# Editing an antibody against a Comamonas head decoration protein

The starting design was an antibody Fv, with a heavy chain (HC) and a light chain (LC), directed at a head decoration protein from Comamonas. All structures and binding changes here were computed, and none was checked by measurement.

Target: MADQLYPKGKEKILRAQVNFDNDTIKAVLVSSDYAFAGAHEFLTHLGAAVVGEAVALANKSSVNGAFGADDPLFLALPAGQTAKAMVVYKDTGVAGTSALLGYFDNITGFPAVTNGGDLLVRISTGPYRLFSL

Starting design: VH: EVQLQESGPSLVKPSQTLSLTCSVTGDSVTNRNWSWIRKFPGNKLEYMGYILTSGNTAYHPSLKSRISITRDTSKNQHYLQLSSVTTEDTATYYCANTYLSYWGEGTLVTVSA VL: DIVLTQSPATLSVTPGDSVSLSCRASQSIYRYLHWYQQKSHESPRLLIKYASTRNSGIPSRFSGSGSGTDFTLSINSVETEDFGMYFCQQNVDLPVTFGGGTKLEIK

A model of the two together, with the target as the first chain:
Amino acid sequence: MADQLYPKGKEKILRAQVNFDNDTIKAVLVSSDYAFAGAHEFLTHLGAAVVGEAVALANKSSVNGAFGADDPLFLALPAGQTAKAMVVYKDTGVAGTSALLGYFDNITGFPAVTNGGDLLVRISTGPYRLFSL
Amino acid sequence: EVQLQESGPSLVKPSQTLSLTCSVTGDSVTNRNWSWIRKFPGNKLEYMGYILTSGNTAYHPSLKSRISITRDTSKNQHYLQLSSVTTEDTATYYCANTYLSYWGEGTLVTVSA
Amino acid sequence: DIVLTQSPATLSVTPGDSVSLSCRASQSIYRYLHWYQQKSHESPRLLIKYASTRNSGIPSRFSGSGSGTDFTLSINSVETEDFGMYFCQQNVDLPVTFGGGTKLEIK
């Protein structure tokens, strides 16, 4: 199972250090140079594996323990790379304080080869949306 | 367009508290993460800290015992307080967002007896 | 703290010259390196984000390159409005740090 929440992110959620309504939550694509690890805590752990720019999640919802947002559109991705997964994090403007929240590689069309164009990631419309607690 | 403007005293005596206001226009103060930066004589820039949309803060370790960043949503402002100032705190102070893409005009604060 | 070392401290050039400004980090900052211009009596202005991406409204004569520890800001055919201070800045770690600056001045 590849889709999952980061253990250190779950700690911060449990300690009320992440407010999904009020905090800026972003999604970013990563290449196969990054592998999920349970000890990973901050955006710096993605290292050089980040593909393109992060996208702020819009119209966030937290209904019945399921977190959702509008489908993120990743613009003008650098050509010749591969998006293996999407990582969701709390954005502070500093990578070393931006907490990792979720890792998602069970995405239709992933791994996706980038070609300089845009990539839309669709978030489930079912009851579990992007993730459920 | 977001615009930022610093205000406060230009002269502060040693041991007092430096208090500065950043007035935000073109967006709500609660919609962005904000930060304070200062520029010392000799062109040295120092990032002082941030306040997040949640109200949570983080500060430069060397300032942590003396600094406070707060906000007031009704006035659409955020604030810097720096206690126990010395002449080493003489600088031009800027407010900005945390990505440092929007900057205020800056305000020179001199700490002198 | 991550130290950013800018060189040279001063560049004296004639308008029309092309120049390169260096920023070196004391440890890898990946692509989390940003370039700013500050003219006399003005606020800093973001030029390049994430090492190589021009900020909106920045003329194409400005470009950035590098990753890891070595970064370059290039100005192709310097114009009279380009004179001033240039700073690099990293946001990979707290404290966020800036380089000491390069002054671009008219010869």

Numbering is sequential along each chain, and residues without an HC or LC label belong to the target.

The Fv sat mainly over the target loop from Asp91 to Thr97. HC Asn33, HC Thr98, LC Asn91 and LC Val92 hydrogen-bonded to its backbone, while HC Tyr50, HC Leu52, HC Tyr99, LC Tyr32 and LC Leu94 packed around it. Each round edited the baseline, the best design up to that point.

## Round 1: HC serine 54 to aspartate, LC tyrosine 32 to lysine

Compared with the baseline, this pair showed a predicted loss of affinity. In CDR-H2, HC Ser54 had hydrogen-bonded to Asp23. The aspartate formed a salt bridge with Lys90 but pressed its negative charge against Asp23. In CDR-L1, the lysine still touched Ala95, though with a flexible, charged chain replacing a ring. The round could not separate their effects, and both were dropped.

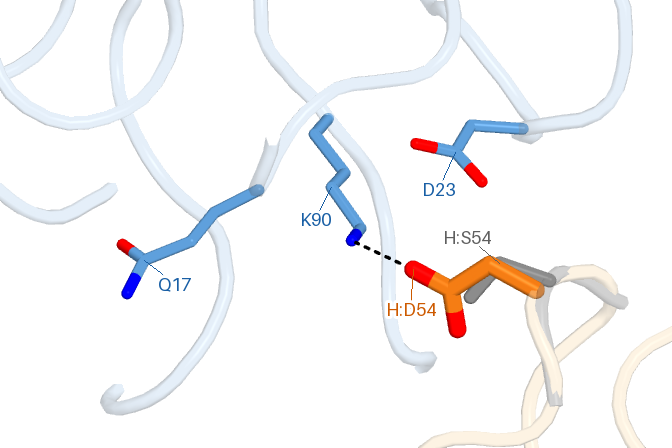
HC serine 54 to aspartate, with the old side chain gray, the new one orange, and target Gln17, Asp23 and Lys90 blue. Dashes in these pictures mark polar contacts in a single prediction; only those that persist from model to model count as bonds in the text.

## Round 2: HC leucine 52 to methionine, HC serine 54 to proline

Introducing these edits brought a steep decline in predicted binding. HC Leu52 had rested against Thr92, and HC Ser54 had bonded to Asp23, but the variant could not be placed reliably on the target. Proline lacks a hydroxyl and restricts the backbone, so it may have distorted CDR-H2, although the methionine could also have contributed. Neither was kept.

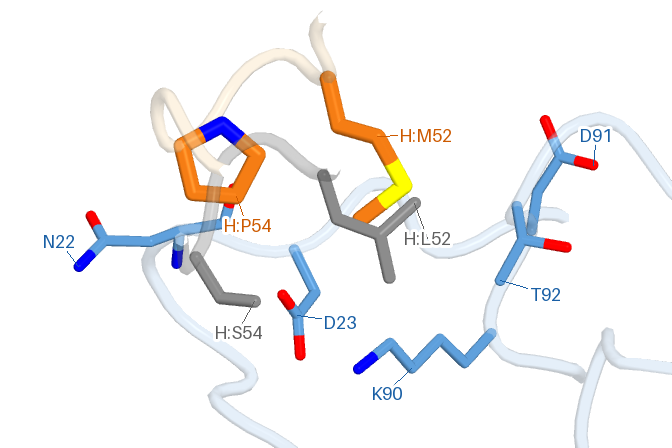
HC leucine 52 to methionine and HC serine 54 to proline, with target Asn22, Asp23, Lys90, Asp91 and Thr92.

## Round 3: LC leucine 94 to tyrosine

This edit was predicted to destabilize the complex severely. The CDR-L3 leucine had nestled against Val94 and Thr97, whereas tyrosine only grazed them. LC Val96 picked up contact with Val94, evidently too little to compensate. A long, flat ring probably suited this spot less than a branched aliphatic side chain, and leucine stayed.

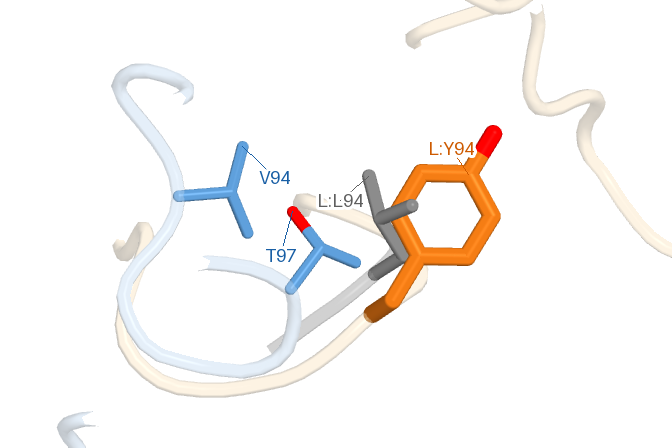
LC leucine 94 to tyrosine, with target Val94 and Thr97.

## Round 4: LC lysine 49 to tyrosine

In this binder, the edit was about neutral for predicted binding. The framework lysine had hardly reached Glu53, while tyrosine lay against it and formed a hydrogen bond. Elsewhere, HC Thr53 gained a bond to the Thr24 backbone and LC Tyr30 lost contact with Ala48. Gains and losses may have balanced, and the baseline stood.

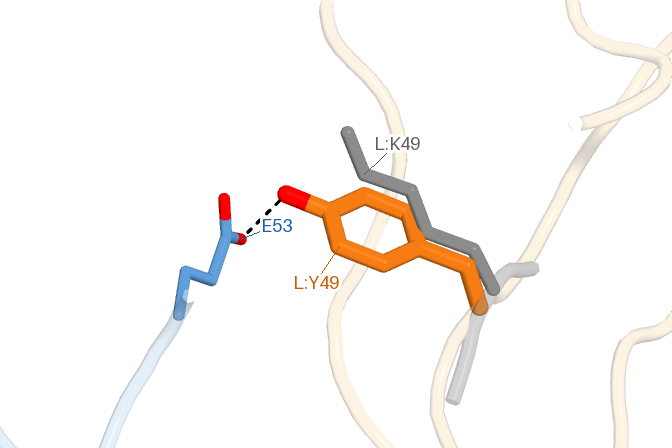
LC lysine 49 to tyrosine, with target Glu53.

## Round 5: LC threonine 53 to asparagine

This edit likely made the binder neither tighter nor looser. The CDR-L2 threonine had only brushed Glu53, and asparagine hydrogen-bonded to it. Such a bond may earn little because it replaces bonds to water. The edit was not kept.

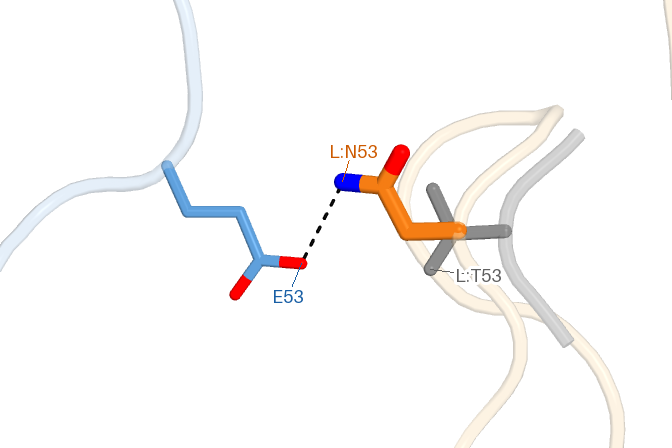
LC threonine 53 to asparagine, with target Glu53.

## Round 6: LC tyrosine 32 to phenylalanine

Against the baseline, this edit was predicted to leave binding essentially unchanged. Phenylalanine covered Ala95 as tyrosine had, suggesting that the hydroxyl was dispensable. The shifts at HC Thr53 and LC Tyr30 seen in round 4 recurred. Tyrosine was retained.

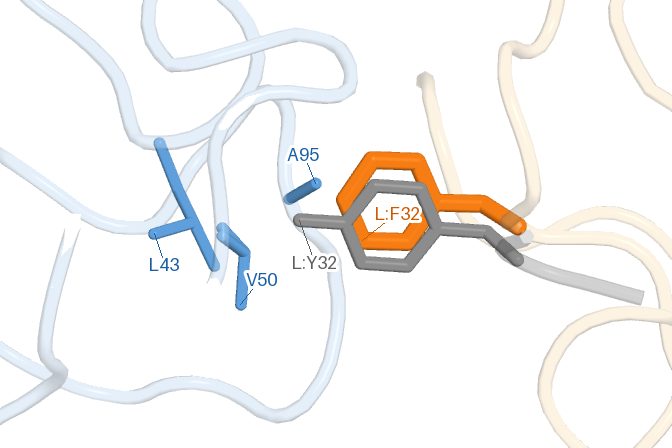
LC tyrosine 32 to phenylalanine, with target Leu43, Val50 and Ala95.

## Round 7: HC threonine 98 to proline, LC arginine 31 to glutamate

The binder carrying these edits showed a large loss of predicted affinity. HC Thr98, in CDR-H3, had bonded to the Thr92 backbone, and LC Arg31, in CDR-L1, had skimmed Val50 and Gly52. No dependable binding arrangement emerged for the variant. Proline cannot donate a hydrogen bond, and glutamate reversed a charge near a loop bearing Glu53. Either could have been responsible, and both were discarded.

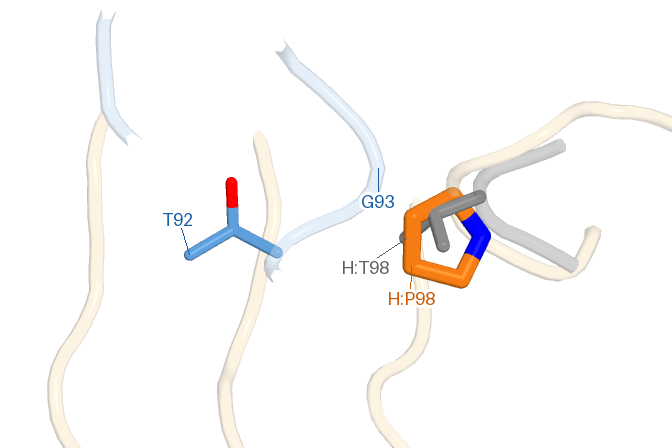
HC threonine 98 to proline and LC arginine 31 to glutamate, with target Thr92 and Gly93.

## Round 8: HC tyrosine 99 to leucine

Introducing leucine gave no real shift in predicted binding. The CDR-H3 tyrosine had hydrogen-bonded to Lys26 and Asp91 and lain against Asp91 and Gly93. Leucine made only glancing contact with them. The contacts did not explain why this cost so little, and the baseline was unchanged.

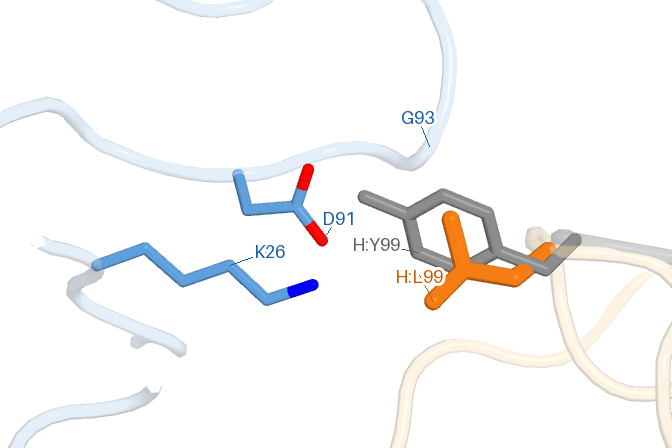
HC tyrosine 99 to leucine, with target Lys26, Asp91 and Gly93.

## Round 9: LC valine 92 to aspartate

This edit was predicted to stabilize the complex. The CDR-L3 valine had contributed a backbone-to-backbone hydrogen bond with Gly96. Aspartate preserved it and added a bond to Thr44, on a target helix. LC Arg31 also settled against Val50, while LC Tyr30 left Ala48. The gain plausibly came from giving Thr44 a polar partner, which valine could not be. This design became the baseline.

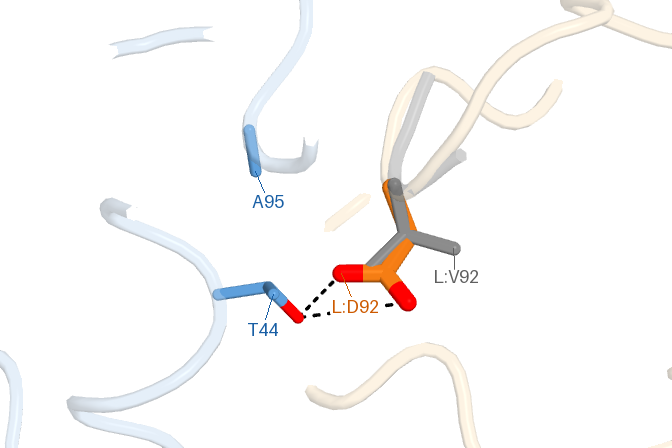
LC valine 92 to aspartate, with target Thr44 and Ala95.

## Round 10: LC aspartate 93 to glutamate

Added to the new baseline, this edit was roughly neutral for predicted binding. Both acids made only slight contact with Val94 and Gly96, so the extra length apparently found no partner. LC Tyr30 regained Ala48, and HC Ser54 lost its bond to Asp23. The edit was set aside.

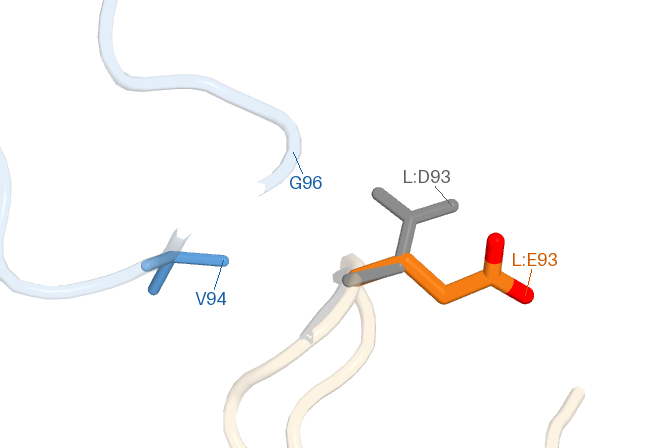
LC aspartate 93 to glutamate, with target Val94 and Gly96.

## Round 11: HC serine 54 to aspartate, HC serine 101 to glutamate

Together, these edits likely made a tighter binder. HC Asp54 again exchanged the Asp23 hydrogen bond for a salt bridge with Lys90, remaining near the like-charged Asp23. HC position 101, in CDR-H3, had no lasting target contact before or after, and LC Tyr30 returned to Ala48. The salt bridge was a plausible source of the gain, but neither edit was tested alone. Both entered the baseline.

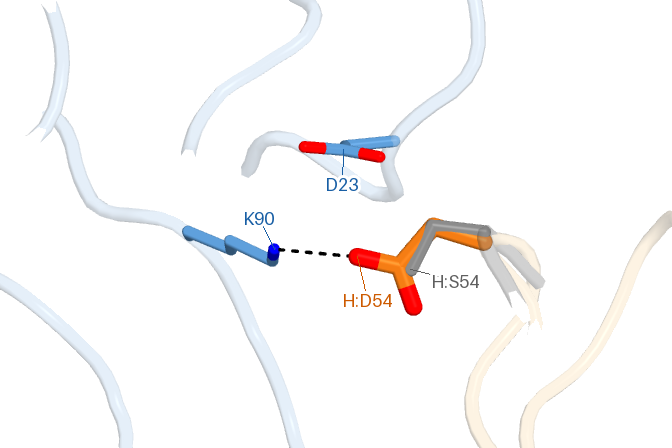
HC serine 54 to aspartate, with target Asp23 and Lys90.

## Round 12: LC arginine 31 to glutamine, LC tyrosine 32 to lysine

This pair was predicted to leave a poorer binder. In this baseline, LC Arg31 lay against Val50 and hydrogen-bonded to the Gly52 backbone. The shorter glutamine merely brushed Gly47, Ala48 and Val50. Lysine kept contact with Ala95, and HC Asp54 pressed against Asp23. The loss could not be assigned to either edit, and neither was carried forward.

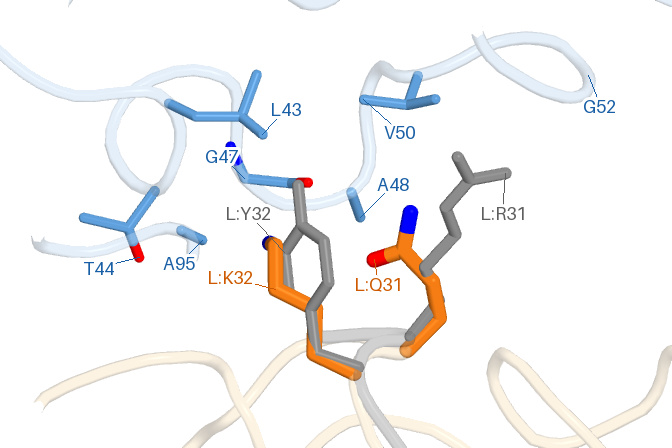
LC arginine 31 to glutamine and LC tyrosine 32 to lysine, with target Leu43, Thr44, Gly47, Ala48, Val50, Gly52 and Ala95.

## Round 13: HC asparagine 33 to serine

Relative to the baseline, this variant lost predicted affinity. The CDR-H1 asparagine had bonded to the Asp91 backbone, which serine was apparently too short to reach. HC Thr98 also lost its bond to Thr92, suggesting that these anchors supported each other. New contacts of LC Tyr32 with Leu43 and HC Asp54 with Asp23 did not make up the difference, so asparagine stayed.

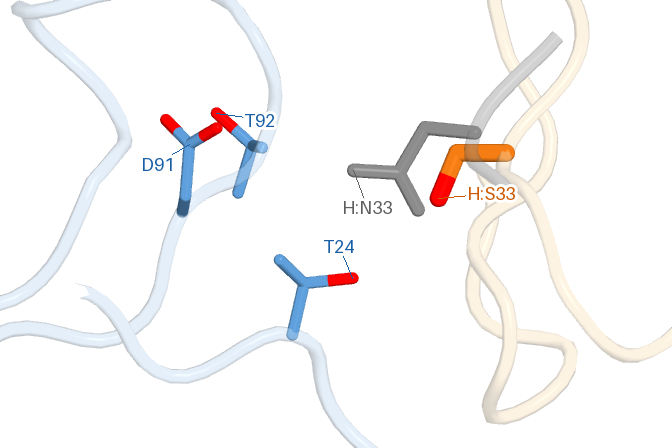
HC asparagine 33 to serine, with target Thr24, Asp91 and Thr92.

## Round 14: LC tyrosine 32 to lysine

Introducing this edit alone produced a sharp decline in predicted binding. Lysine still touched Ala95, but LC Arg31 lost Val50 and Gly52, LC Lys49 lost the salt bridge it had by then formed with Glu53, and HC Asp54 crowded Asp23. Since phenylalanine had been tolerated, an aromatic ring here probably helped seat the neighboring residues. The lysine may thus have driven the losses in rounds 1 and 12, though the contacts did not explain why those were milder. It was dropped.

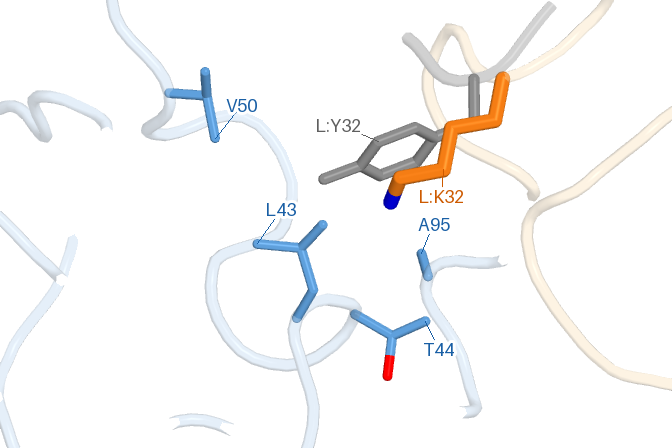
LC tyrosine 32 to lysine, with target Leu43, Thr44, Val50 and Ala95.

## Round 15: HC tyrosine 99 to histidine

This edit stabilized the modelled complex. Histidine gave up tyrosine's hydrogen bond to Lys26 but kept the bond to Asp91 and the packing against Asp91 and Gly93. Leucine had already suggested that the Lys26 bond was expendable. A smaller polar ring may have fitted beside Asp91 better than tyrosine while keeping contacts that leucine lacked, although no new contact accounted for the gain. The edit was kept.

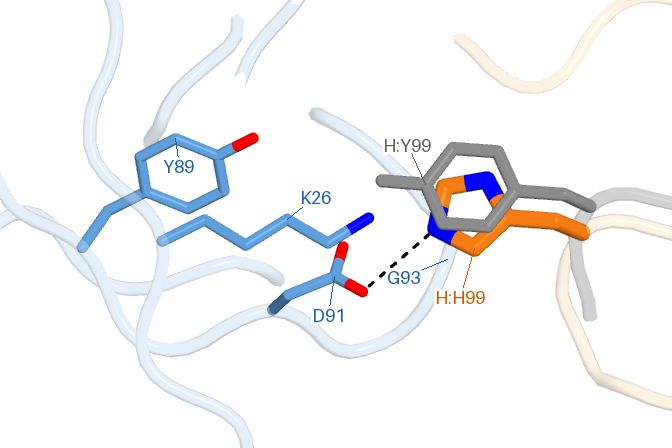
HC tyrosine 99 to histidine, with target Lys26, Tyr89, Asp91 and Gly93.

## The resulting design

The best design carried LC valine 92 to aspartate, HC serine 54 to aspartate, HC serine 101 to glutamate and HC tyrosine 99 to histidine. It was predicted to bind far better than the start, with a confidently modelled interface.

Final design: VH: EVQLQESGPSLVKPSQTLSLTCSVTGDSVTNRNWSWIRKFPGNKLEYMGYILTDGNTAYHPSLKSRISITRDTSKNQHYLQLSSVTTEDTATYYCANTHLEYWGEGTLVTVSA VL: DIVLTQSPATLSVTPGDSVSLSCRASQSIYRYLHWYQQKSHESPRLLIKYASTRNSGIPSRFSGSGSGTDFTLSINSVETEDFGMYFCQQNDDLPVTFGGGTKLEIK

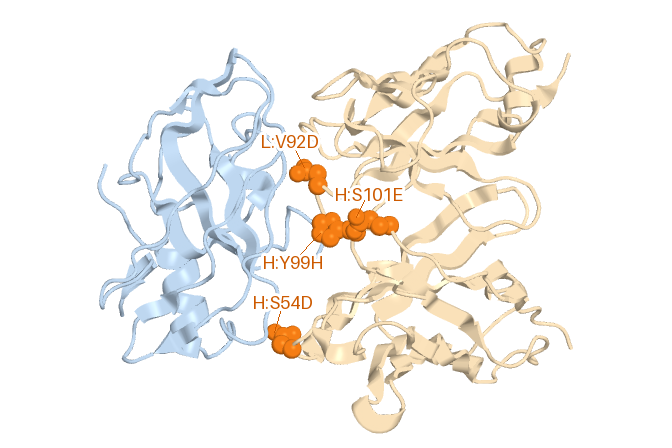
The whole final complex, with the target pale blue, the binder pale orange and the changed side chains as orange spheres.

## What this target wants from a binder

The predictions favored a close grip on the loop from Asp91 to Thr97. Its backbone was held by HC Asn33, HC Thr98, LC Asn91 and LC Asp92, with HC Tyr50 and HC Leu52 packed alongside. They favored leucine at LC 94 against Val94 and Thr97, an aromatic ring at LC 32 over Ala95, histidine at HC 99 beside Asp91, and aspartate at LC 92 to reach Thr44. Aspartate at HC 54, facing Lys90, was favored only in combination with HC Glu101.

They disfavored lysine at LC 32, tyrosine at LC 94, serine at HC 33, and the paired edits that put proline into CDR-H2 or CDR-H3. New hydrogen bonds to Glu53 brought no clear predicted benefit.